# Nanobody recognition of a WGR domain-containing protein

Target, a WGR domain-containing protein from Sirenicapillariaceae: MNATITTIRKVTLNFFDPSCNSNKVWIGTVTSDGKFIAEWGRVLEGSHRQSKTKQFPSISQAENELDKKIAEKLGLWLSIHRNR

Starting nanobody, numbered sequentially along the chain: QVQLQESGGGLVQAGGSLRLSCAASERTSSIYMMGWFRQGPGKEREFAAAISWDGGDTYYADSVKGRFTISRDNDKNTVYLQMNSLKPDDTAVYYCAAVRRRPTGRPPESVINVYWGQGTQVTVSS

Computed backbone of the complex, before any changes:
């Protein structure tokens, strides 16, 4: 049983801000081999996406990183709550 | 696509009250959270208040706790910010924002959309 690398979780964050000419996207992916892959850029710009990959010892640790990054990106809402 | 329309801004004397409204163009059943950010003169945009749609949990920045109250009206796709005991330091453009979770048929994948309004000016004179 030699499993193909599969997606454990993939979260796409789209940001729609009328003060900007373009929308932005952030995508976080956790794979079955324990990688966390972040991709970001403009939604309509297909040629310029930045990407960063981190390897973790376990899927659980990669999922923790994904949760931290989601909270950070949505933390425009929750960044003040570090006092809790 | 969700469009957000803020209203209720204006000029008010210190110690006064103002109520902001933000109407979303789509049904609230797909919206996960809504909230308010503000940007004062010469400052960066900062969080003020938010409310979750499921449990009605509310969140406040320390600078507004006890003075501002966020609430919602699910029937009108609208969130409100009641601002009491206003101070000159509360002067800012107030932006509504919404977070929409889109359901998918593929559980390991999810899409979260964040929408911003164009802002409404609040000016507090002394």
């Amino acid at each position: 049983m030699n499993a193909t690398i599969t997606t454990i979780r993939k979260v796409t964050l789209n940001f729609f801000d009328p003060s900007c000419n373009s929308n932005k996207v952030w995508i976080g992916t956790v794979t079955s081999d324990g990688k966390f892959i972040a991709e970001w850029g403009r939604v309509l710009e297909g040629s310029h996406r930045q990407s960063k990959t981190k390897q973790f010892p376990s899927i659980s640790q990669a999922e923790n990183e994904l949760d931290k990054k989601i909270a950070e990106k949505l933390g425009l809402w929750l960044s003040i709550h570090r006092n809790r | 696509q969700v469009q957000l329309q803020e209203s209720g801004g204006g000029l008010v004397q210190a110690g006064g009250s103002l109520r902001l409204s933000c109407a979303a163009s789509e049904r609230t059943s797909s919206i996960y959270m809504m909230g308010w950010f503000r940007q004062g003169p010469g400052k960066e945009r900062e969080f003020a208040a938010a409310i979750s749609w499921d449990g009605g949990d509310t969140y406040y920045a320390d600078s507004v706790k006890g003075r501002f109250t966020i609430s919602r009206d699910n029937d009108k796709n609208t969130v409100y910010l009641q601002m009491n005991s206003l101070k000159p330091d509360d002067t800012a453009v107030y932006y509504c924002a919404a977070v929409r979770r889109r359901p998918t048929g593929r559980p390991p994948e999810s899409v979260i959309n964040v929408y911003w309004g164009q802002g409404t000016q609040v000016t507090v004179s002394s």

All structures and binding effects described here were predicted by computation, and none is an experimental finding.

## CDR3 and the target strand

As a result of Gly35Thr + Val114Glu, predicted affinity was lost. In CDR3, Glu114 kept valine's backbone hydrogen bonds to target Asn14 and Phe16 and its contact with Phe15, and also reached Leu74, but a carboxylate probably suited these nonpolar neighbours poorly. In CDR1, Thr35 lacked glycine's faint contact with target Trp77. The pose shifted, and framework Phe47 left target Ile80.

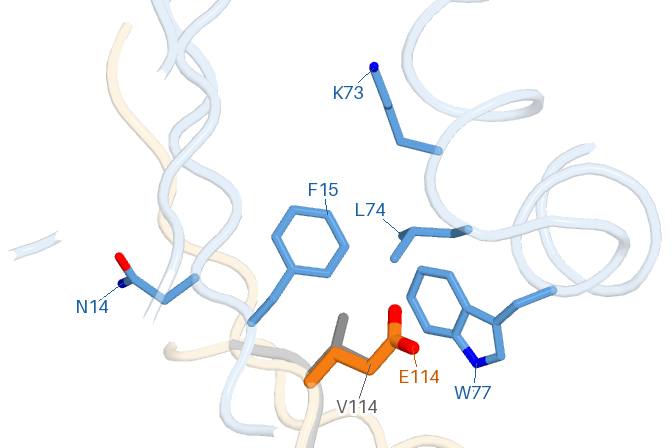
Val114Glu among target Asn14, Phe15, Lys73, Leu74 and Trp77, with the old side chain gray, the new one orange and target residues blue. Throughout, dashed lines are the polar contacts of just the one model drawn; a bond that most other predictions lack is treated as absent in the text.

The mutant Met34Leu + Ser110Val showed essentially no change in predicted affinity, and the starting design remained the current lead. CDR1 position 34 still only grazed target Trp77. CDR3 position 110 bonded to target Lys10 and Thr12 through its backbone, which valine could do as well as serine.

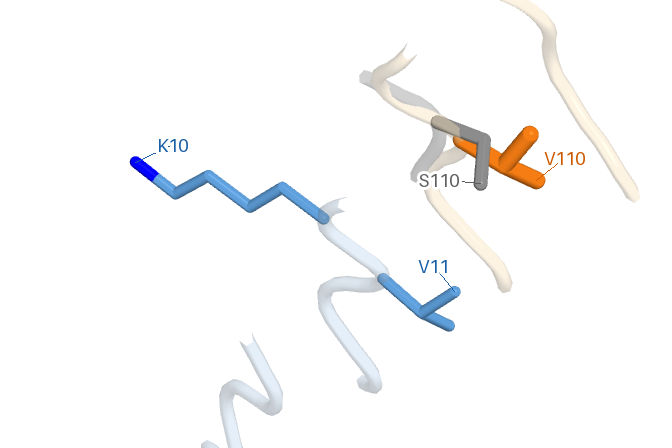
Ser110Val beside target Lys10 and Val11.

Ile112Met + Tyr115His was a probable impairment. In CDR3, Ile112 had rested against target Val11 and Leu13 while its backbone bonded to Thr12 and Asn14, and Tyr115 had lain against target Phe16. The mutant could not be placed reliably, but flexible methionine and the smaller, more polar histidine may have covered these hydrophobic surfaces less well.

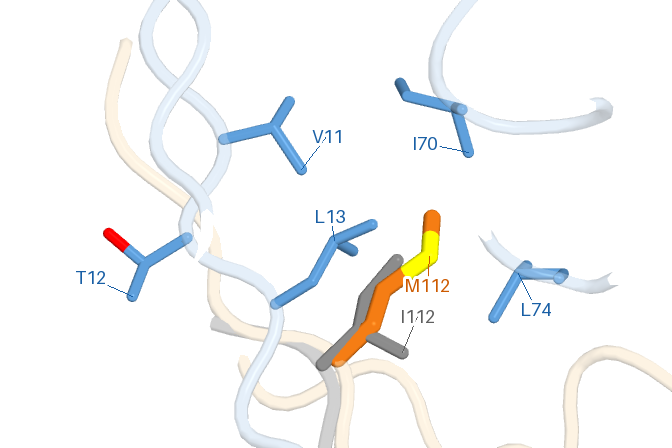
Ile112Met with target Val11, Thr12, Leu13, Ile70 and Leu74.

With Pro108Ala + Asn113Trp, predicted binding came out far weaker than for the current lead. Pro108 had made a backbone bond to target Lys10, while Asn113 had hydrogen-bonded to target Asn14 and touched Phe16. No dependable pose emerged. A bulky indole may have crowded the strand, although neither CDR3 swap was tested alone.

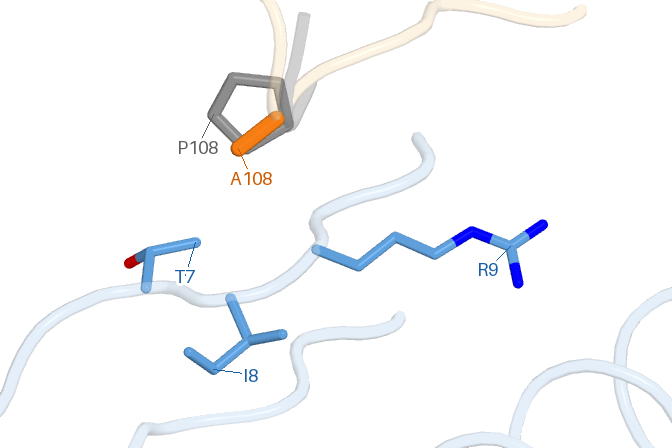
Pro108Ala near target Thr7, Ile8 and Arg9.

Ala50Phe + Ser110Trp also cost a great deal of predicted affinity and left the pose uncertain. Ala50 in CDR2 had sat against target Trp77, where a phenyl ring might not fit. Tryptophan could equally have disturbed the backbone pairing of position 110 with target Lys10 and Thr12.

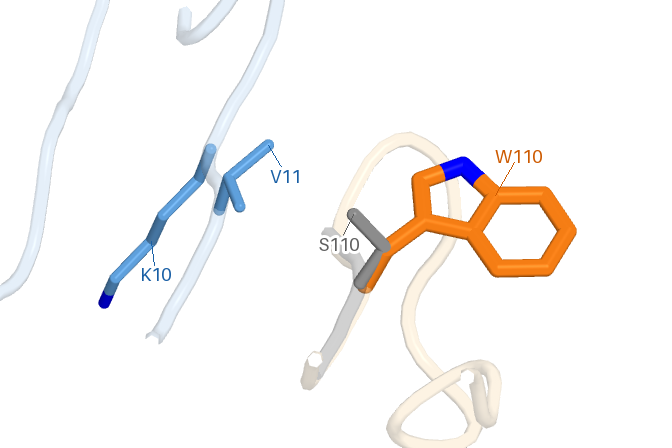
Ser110Trp beside target Lys10 and Val11.

The CDR3 mutant Ala98Gly + Asn113Glu brought no appreciable change in computed affinity. Glu113 lost the hydrogen bond to target Asn14 but stayed against Phe16, and Gly98 brushed target Trp77, whereas alanine had made no stable contact. Binder Tyr95 and Val111 picked up target Ser19 and Thr12, respectively. The lost bond thus seemed dispensable or compensated.

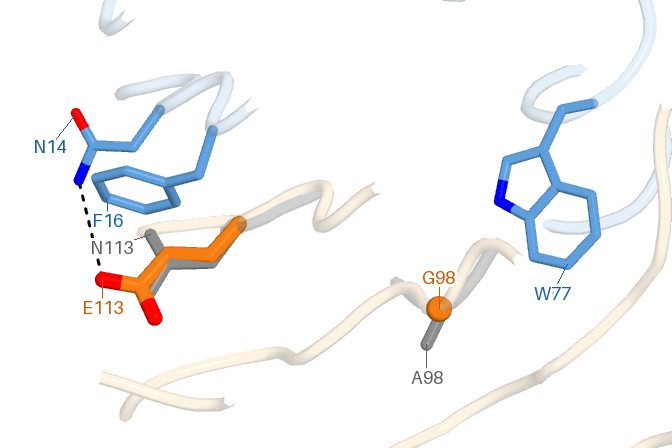
Asn113Glu and Ala98Gly with target Asn14, Phe16 and Trp77.

Met34Trp + Asn113Leu probably impaired binding, and gave no trustworthy pose. Leucine removed the polar group that had engaged target Asn14. Met34 had scarcely reached target Trp77, so tryptophan there may instead have disturbed the nanobody's own packing.

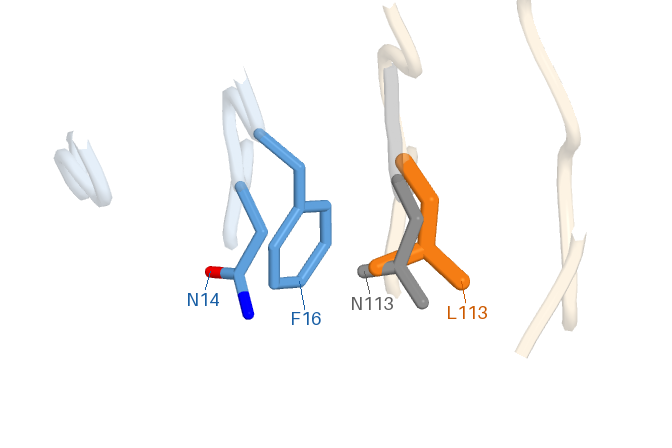
Asn113Leu beside target Asn14 and Phe16.

With Met34Phe + Ile112Asn, modelled binding was far weaker, and the complex was again poorly defined. Asparagine put a polar amide where isoleucine had covered target Val11 and Leu13, a plausible penalty, although the aromatic ring at binder position 34 may have contributed.

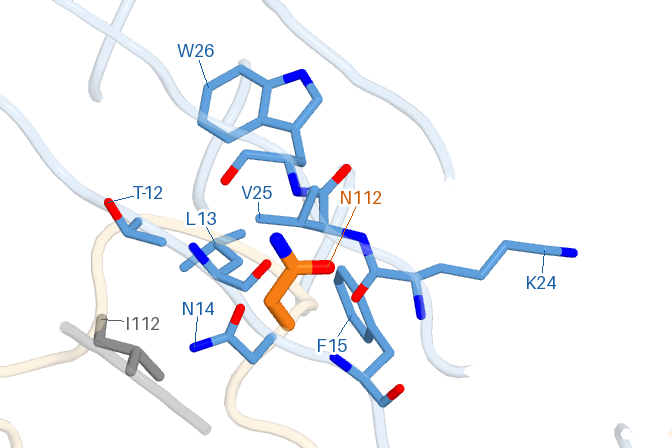
Ile112Asn, with the mutant laid onto the earlier design's pose, and target Thr12, Leu13, Asn14, Phe15, Lys24, Val25 and Trp26.

As a result of Ser110Ala + Asn113Leu, predicted affinity fell sharply and no reliable pose was found. Alanine could in principle retain the backbone bonds to target Lys10 and Thr12, but it favours strand geometry only weakly. Leu113 had now featured in two weaker mutants, suggesting, without proving, that the site beside target Asn14 preferred a polar residue.

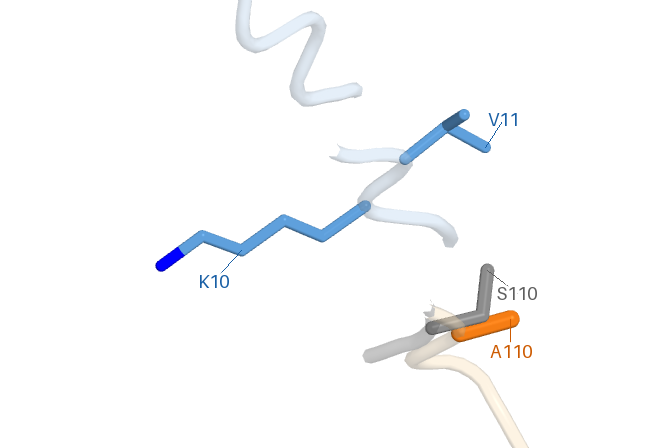
Ser110Ala beside target Lys10 and Val11.

The mutant Pro108Gly + Val114Phe gained predicted affinity and became the current lead. Gly108 preserved the backbone bond to target Lys10, perhaps with more freedom than proline allowed. Phe114 kept the bonds to target Asn14 and Phe16 and extended its packing from Phe15 to Leu13 and Leu74. The ring plausibly filled hydrophobic space between strand and helix, but the two swaps could not be credited separately.

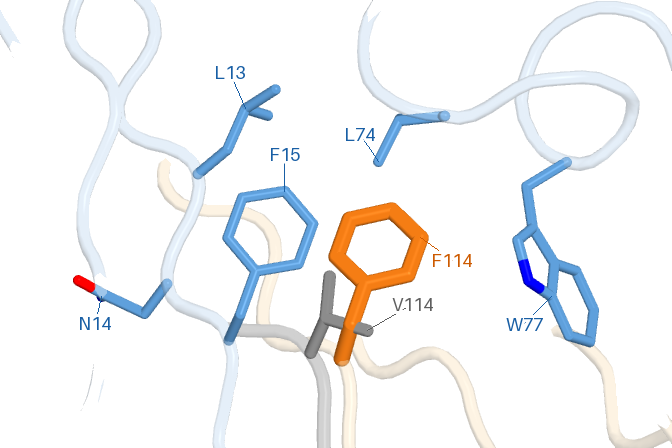
Val114Phe among target Leu13, Asn14, Phe15, Leu74 and Trp77.

## The CDR2 margin

Asp57Phe + Thr58Asn was a probable impairment relative to the new lead. Neither CDR2 position made a lasting target contact before or after, so direct interactions did not explain the result. Binder Ala50 did lose target Trp77, which hinted at an indirect effect through the loop.

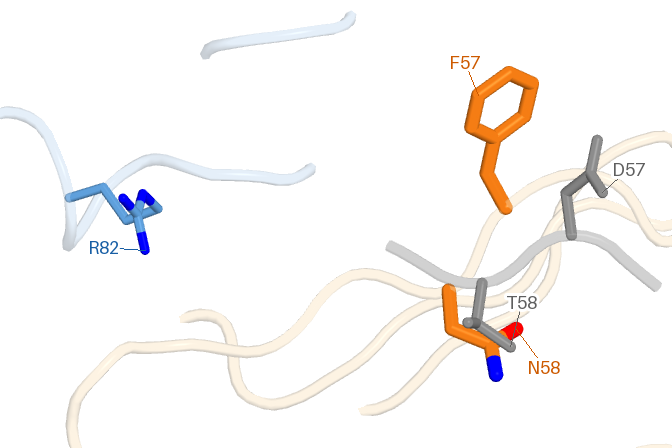
Asp57Phe and Thr58Asn, shown with target Arg82.

## Between strand and helix

With Val111Pro + Tyr115Arg, predicted binding came out much weaker, with no credible pose. Val111 had only skimmed target Thr12 and Asn14, but proline, which restricts the backbone and lacks an amide hydrogen, could have distorted the paired stretch of CDR3. Arginine also removed the aromatic partner of target Phe16.

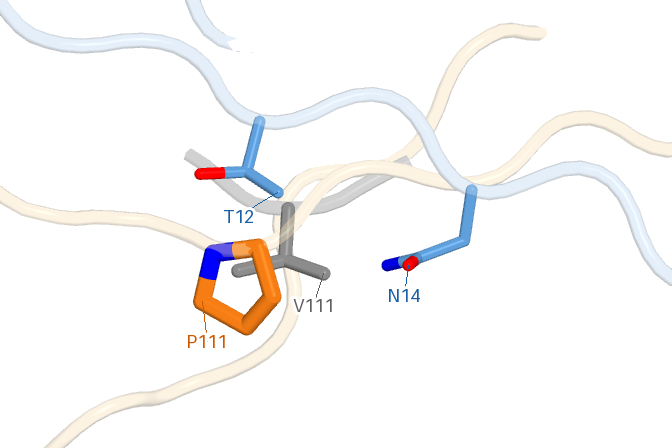
Val111Pro beside target Thr12 and Asn14.

Through Ala97Val + Ser110Glu, predicted affinity was gained, and both CDR3 swaps were carried forward. Glu110 kept the backbone bonds to target Lys10 and Thr12 and added packing on Val11, as did binder Ile112. Its charge may have suited this basic stretch, although no salt bridge appeared. The pose shifted at some expense to the helix contacts: binder positions 33, 50 and 97 lost target Trp77, and Tyr59 lost target His81.

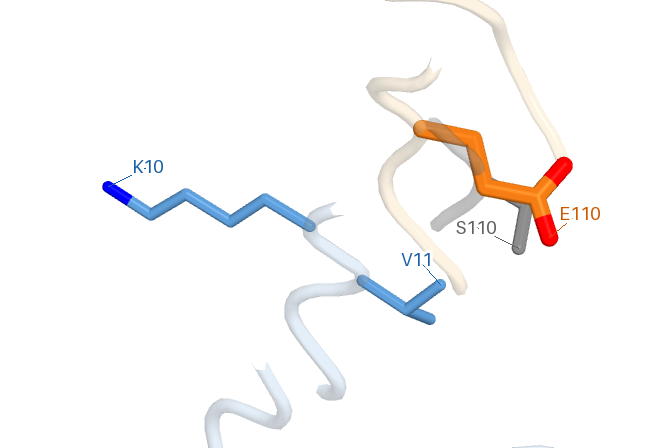
Ser110Glu beside target Lys10 and Val11.

The mutant Val99Ile + Phe114Val gave a gain in computed affinity and took over as the current lead. In CDR3, Val99 had been only marginally in touch with target Leu74, whereas the longer Ile99 settled against Trp77. The restored Val114 gave up target Leu13 but kept Phe15, Leu74 and its backbone bonds. As the pose shifted, binder Met33, Ala50 and Val97 all met Trp77. Renewed enclosure of that indole probably helped, and phenylalanine at 114 was evidently not required.

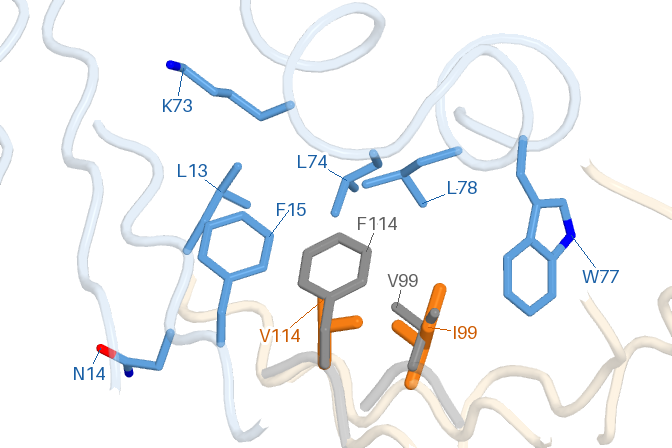
Phe114Val and Val99Ile with target Leu13, Asn14, Phe15, Lys73, Leu74, Trp77 and Leu78.

Ile112Phe + Tyr115Phe probably weakened binding. Locally little changed: Phe112 retained target Val11, Leu13 and the backbone bonds, and Phe115 retained target Phe16. The pose moved, however. Binder Met33, Phe37 and Ala50 lost target Trp77, while Phe37 and Phe47 met target Gly75 and Ile99 met Leu74. The larger residue at 112 may have displaced the helix contacts, though the missing hydroxyl at 115 could also have mattered.

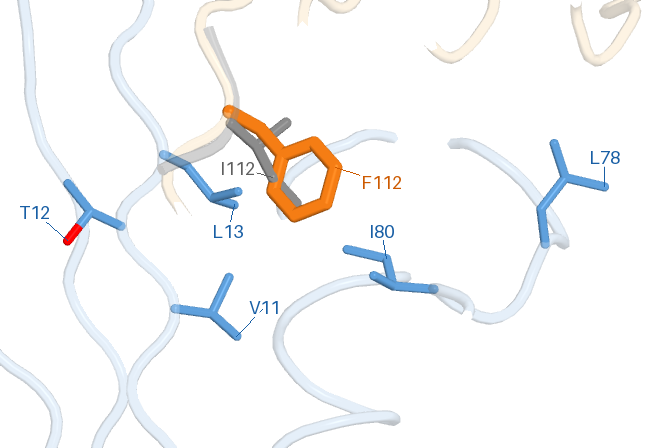
Ile112Phe with target Val11, Thr12, Leu13, Leu78 and Ile80.

## The rim of the interface

With Arg106Ile + Glu109Asp, predicted binding was about equal to that of the current lead, which was retained. CDR3 position 106 made no persistent contact with either side chain. The shorter Asp109 preserved the negative charge and still lay against target Lys10, although binder Glu110 lost target Val11.

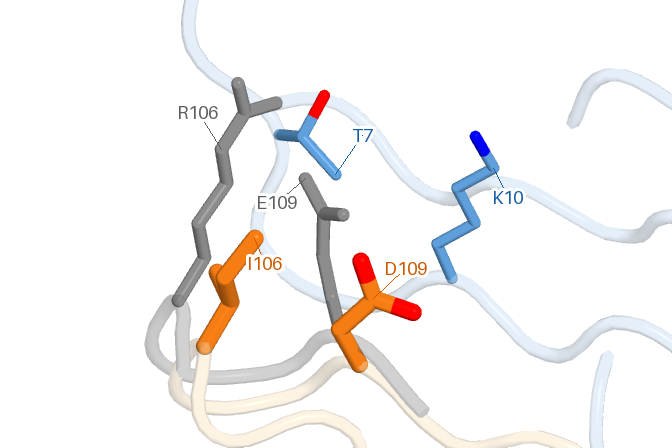
Glu109Asp and Arg106Ile with target Thr7 and Lys10.

As a result of Tyr32Ile + Glu109Asp, predicted affinity was neither gained nor lost. CDR1 position 32 merely grazed target His81 in both forms. Asp109 now made only light contact with target Lys10, and binder Ile112 slipped from target Val11, so modest loosening at this end appeared tolerable.

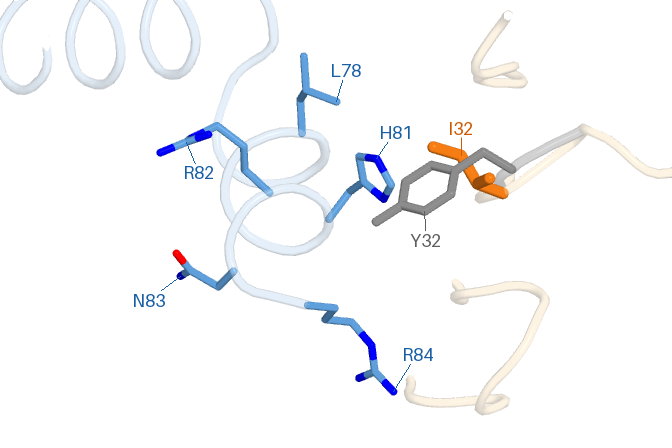
Tyr32Ile with target Leu78, His81, Arg82, Asn83 and Arg84.

The mutant Tyr59Glu + Asn113Ser left computed affinity much the same and was not kept. In CDR2, Tyr59 had hydrogen-bonded to and leaned on target Arg84, whereas Glu59 formed a salt bridge with it and touched His81. Ser113 kept the bond to target Asn14 but lost Phe16. Binder Val111 gained target Thr12, and Ile112 exchanged target Val11 for Leu74. These trades may have roughly cancelled.

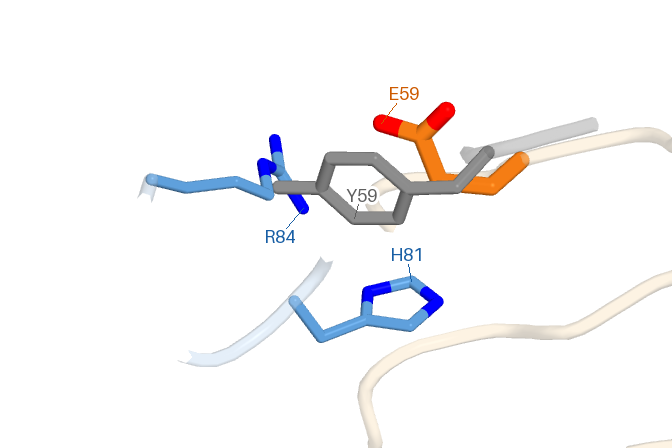
Tyr59Glu beside target His81 and Arg84.

## The assembled interface

The best design overall carried Ala97Val + Val99Ile + Pro108Gly + Ser110Glu, with position 114 back at valine. It was predicted to bind far better than the starting nanobody, through a confidently modelled interface.

Its sequence was: QVQLQESGGGLVQAGGSLRLSCAASERTSSIYMMGWFRQGPGKEREFAAAISWDGGDTYYADSVKGRFTISRDNDKNTVYLQMNSLKPDDTAVYYCVAIRRRPTGRPGEEVINVYWGQGTQVTVSS

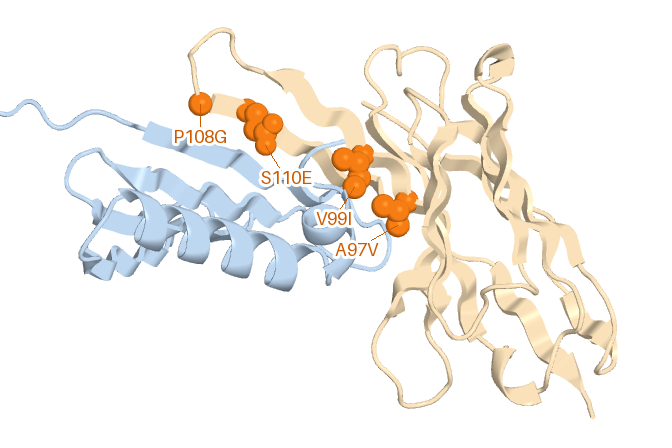
The whole final complex, with the target pale blue, the binder pale orange and side chains that differ from the start as orange spheres.

The predictions favoured, first, a CDR3 that paired with the target strand from Lys10 to Phe16 through the backbones of binder positions 108, 110, 112, 114 and 116. Along it they favoured isoleucine at 112 against target Val11 and Leu13, valine or phenylalanine at 114 against Phe15 and Leu74, and tyrosine at 115 against Phe16. Polar residues suited 113, beside target Asn14, and glycine at 108 and glutamate at 110 each belonged to an improved mutant.

Second, they favoured a hydrophobic cradle for target Trp77, formed by binder Met33, Phe37, Phe47, Ala50, Val97 and Ile99. Polar contacts flanked this core, with framework Arg45 bridging to target Asp17 and either tyrosine or glutamate at 59 engaging target Arg84. Binder positions 32, 106 and 109 accepted the swaps tried.

The predictions disfavoured mutants with proline at 111, any tested replacement of Ile112 or Tyr115, leucine or tryptophan at 113, glutamate at 114, alanine or tryptophan at 110, or aromatic bulk at 34 or 50. Because every swap was made with a partner, these cautions applied more firmly to the pairs than to any single residue.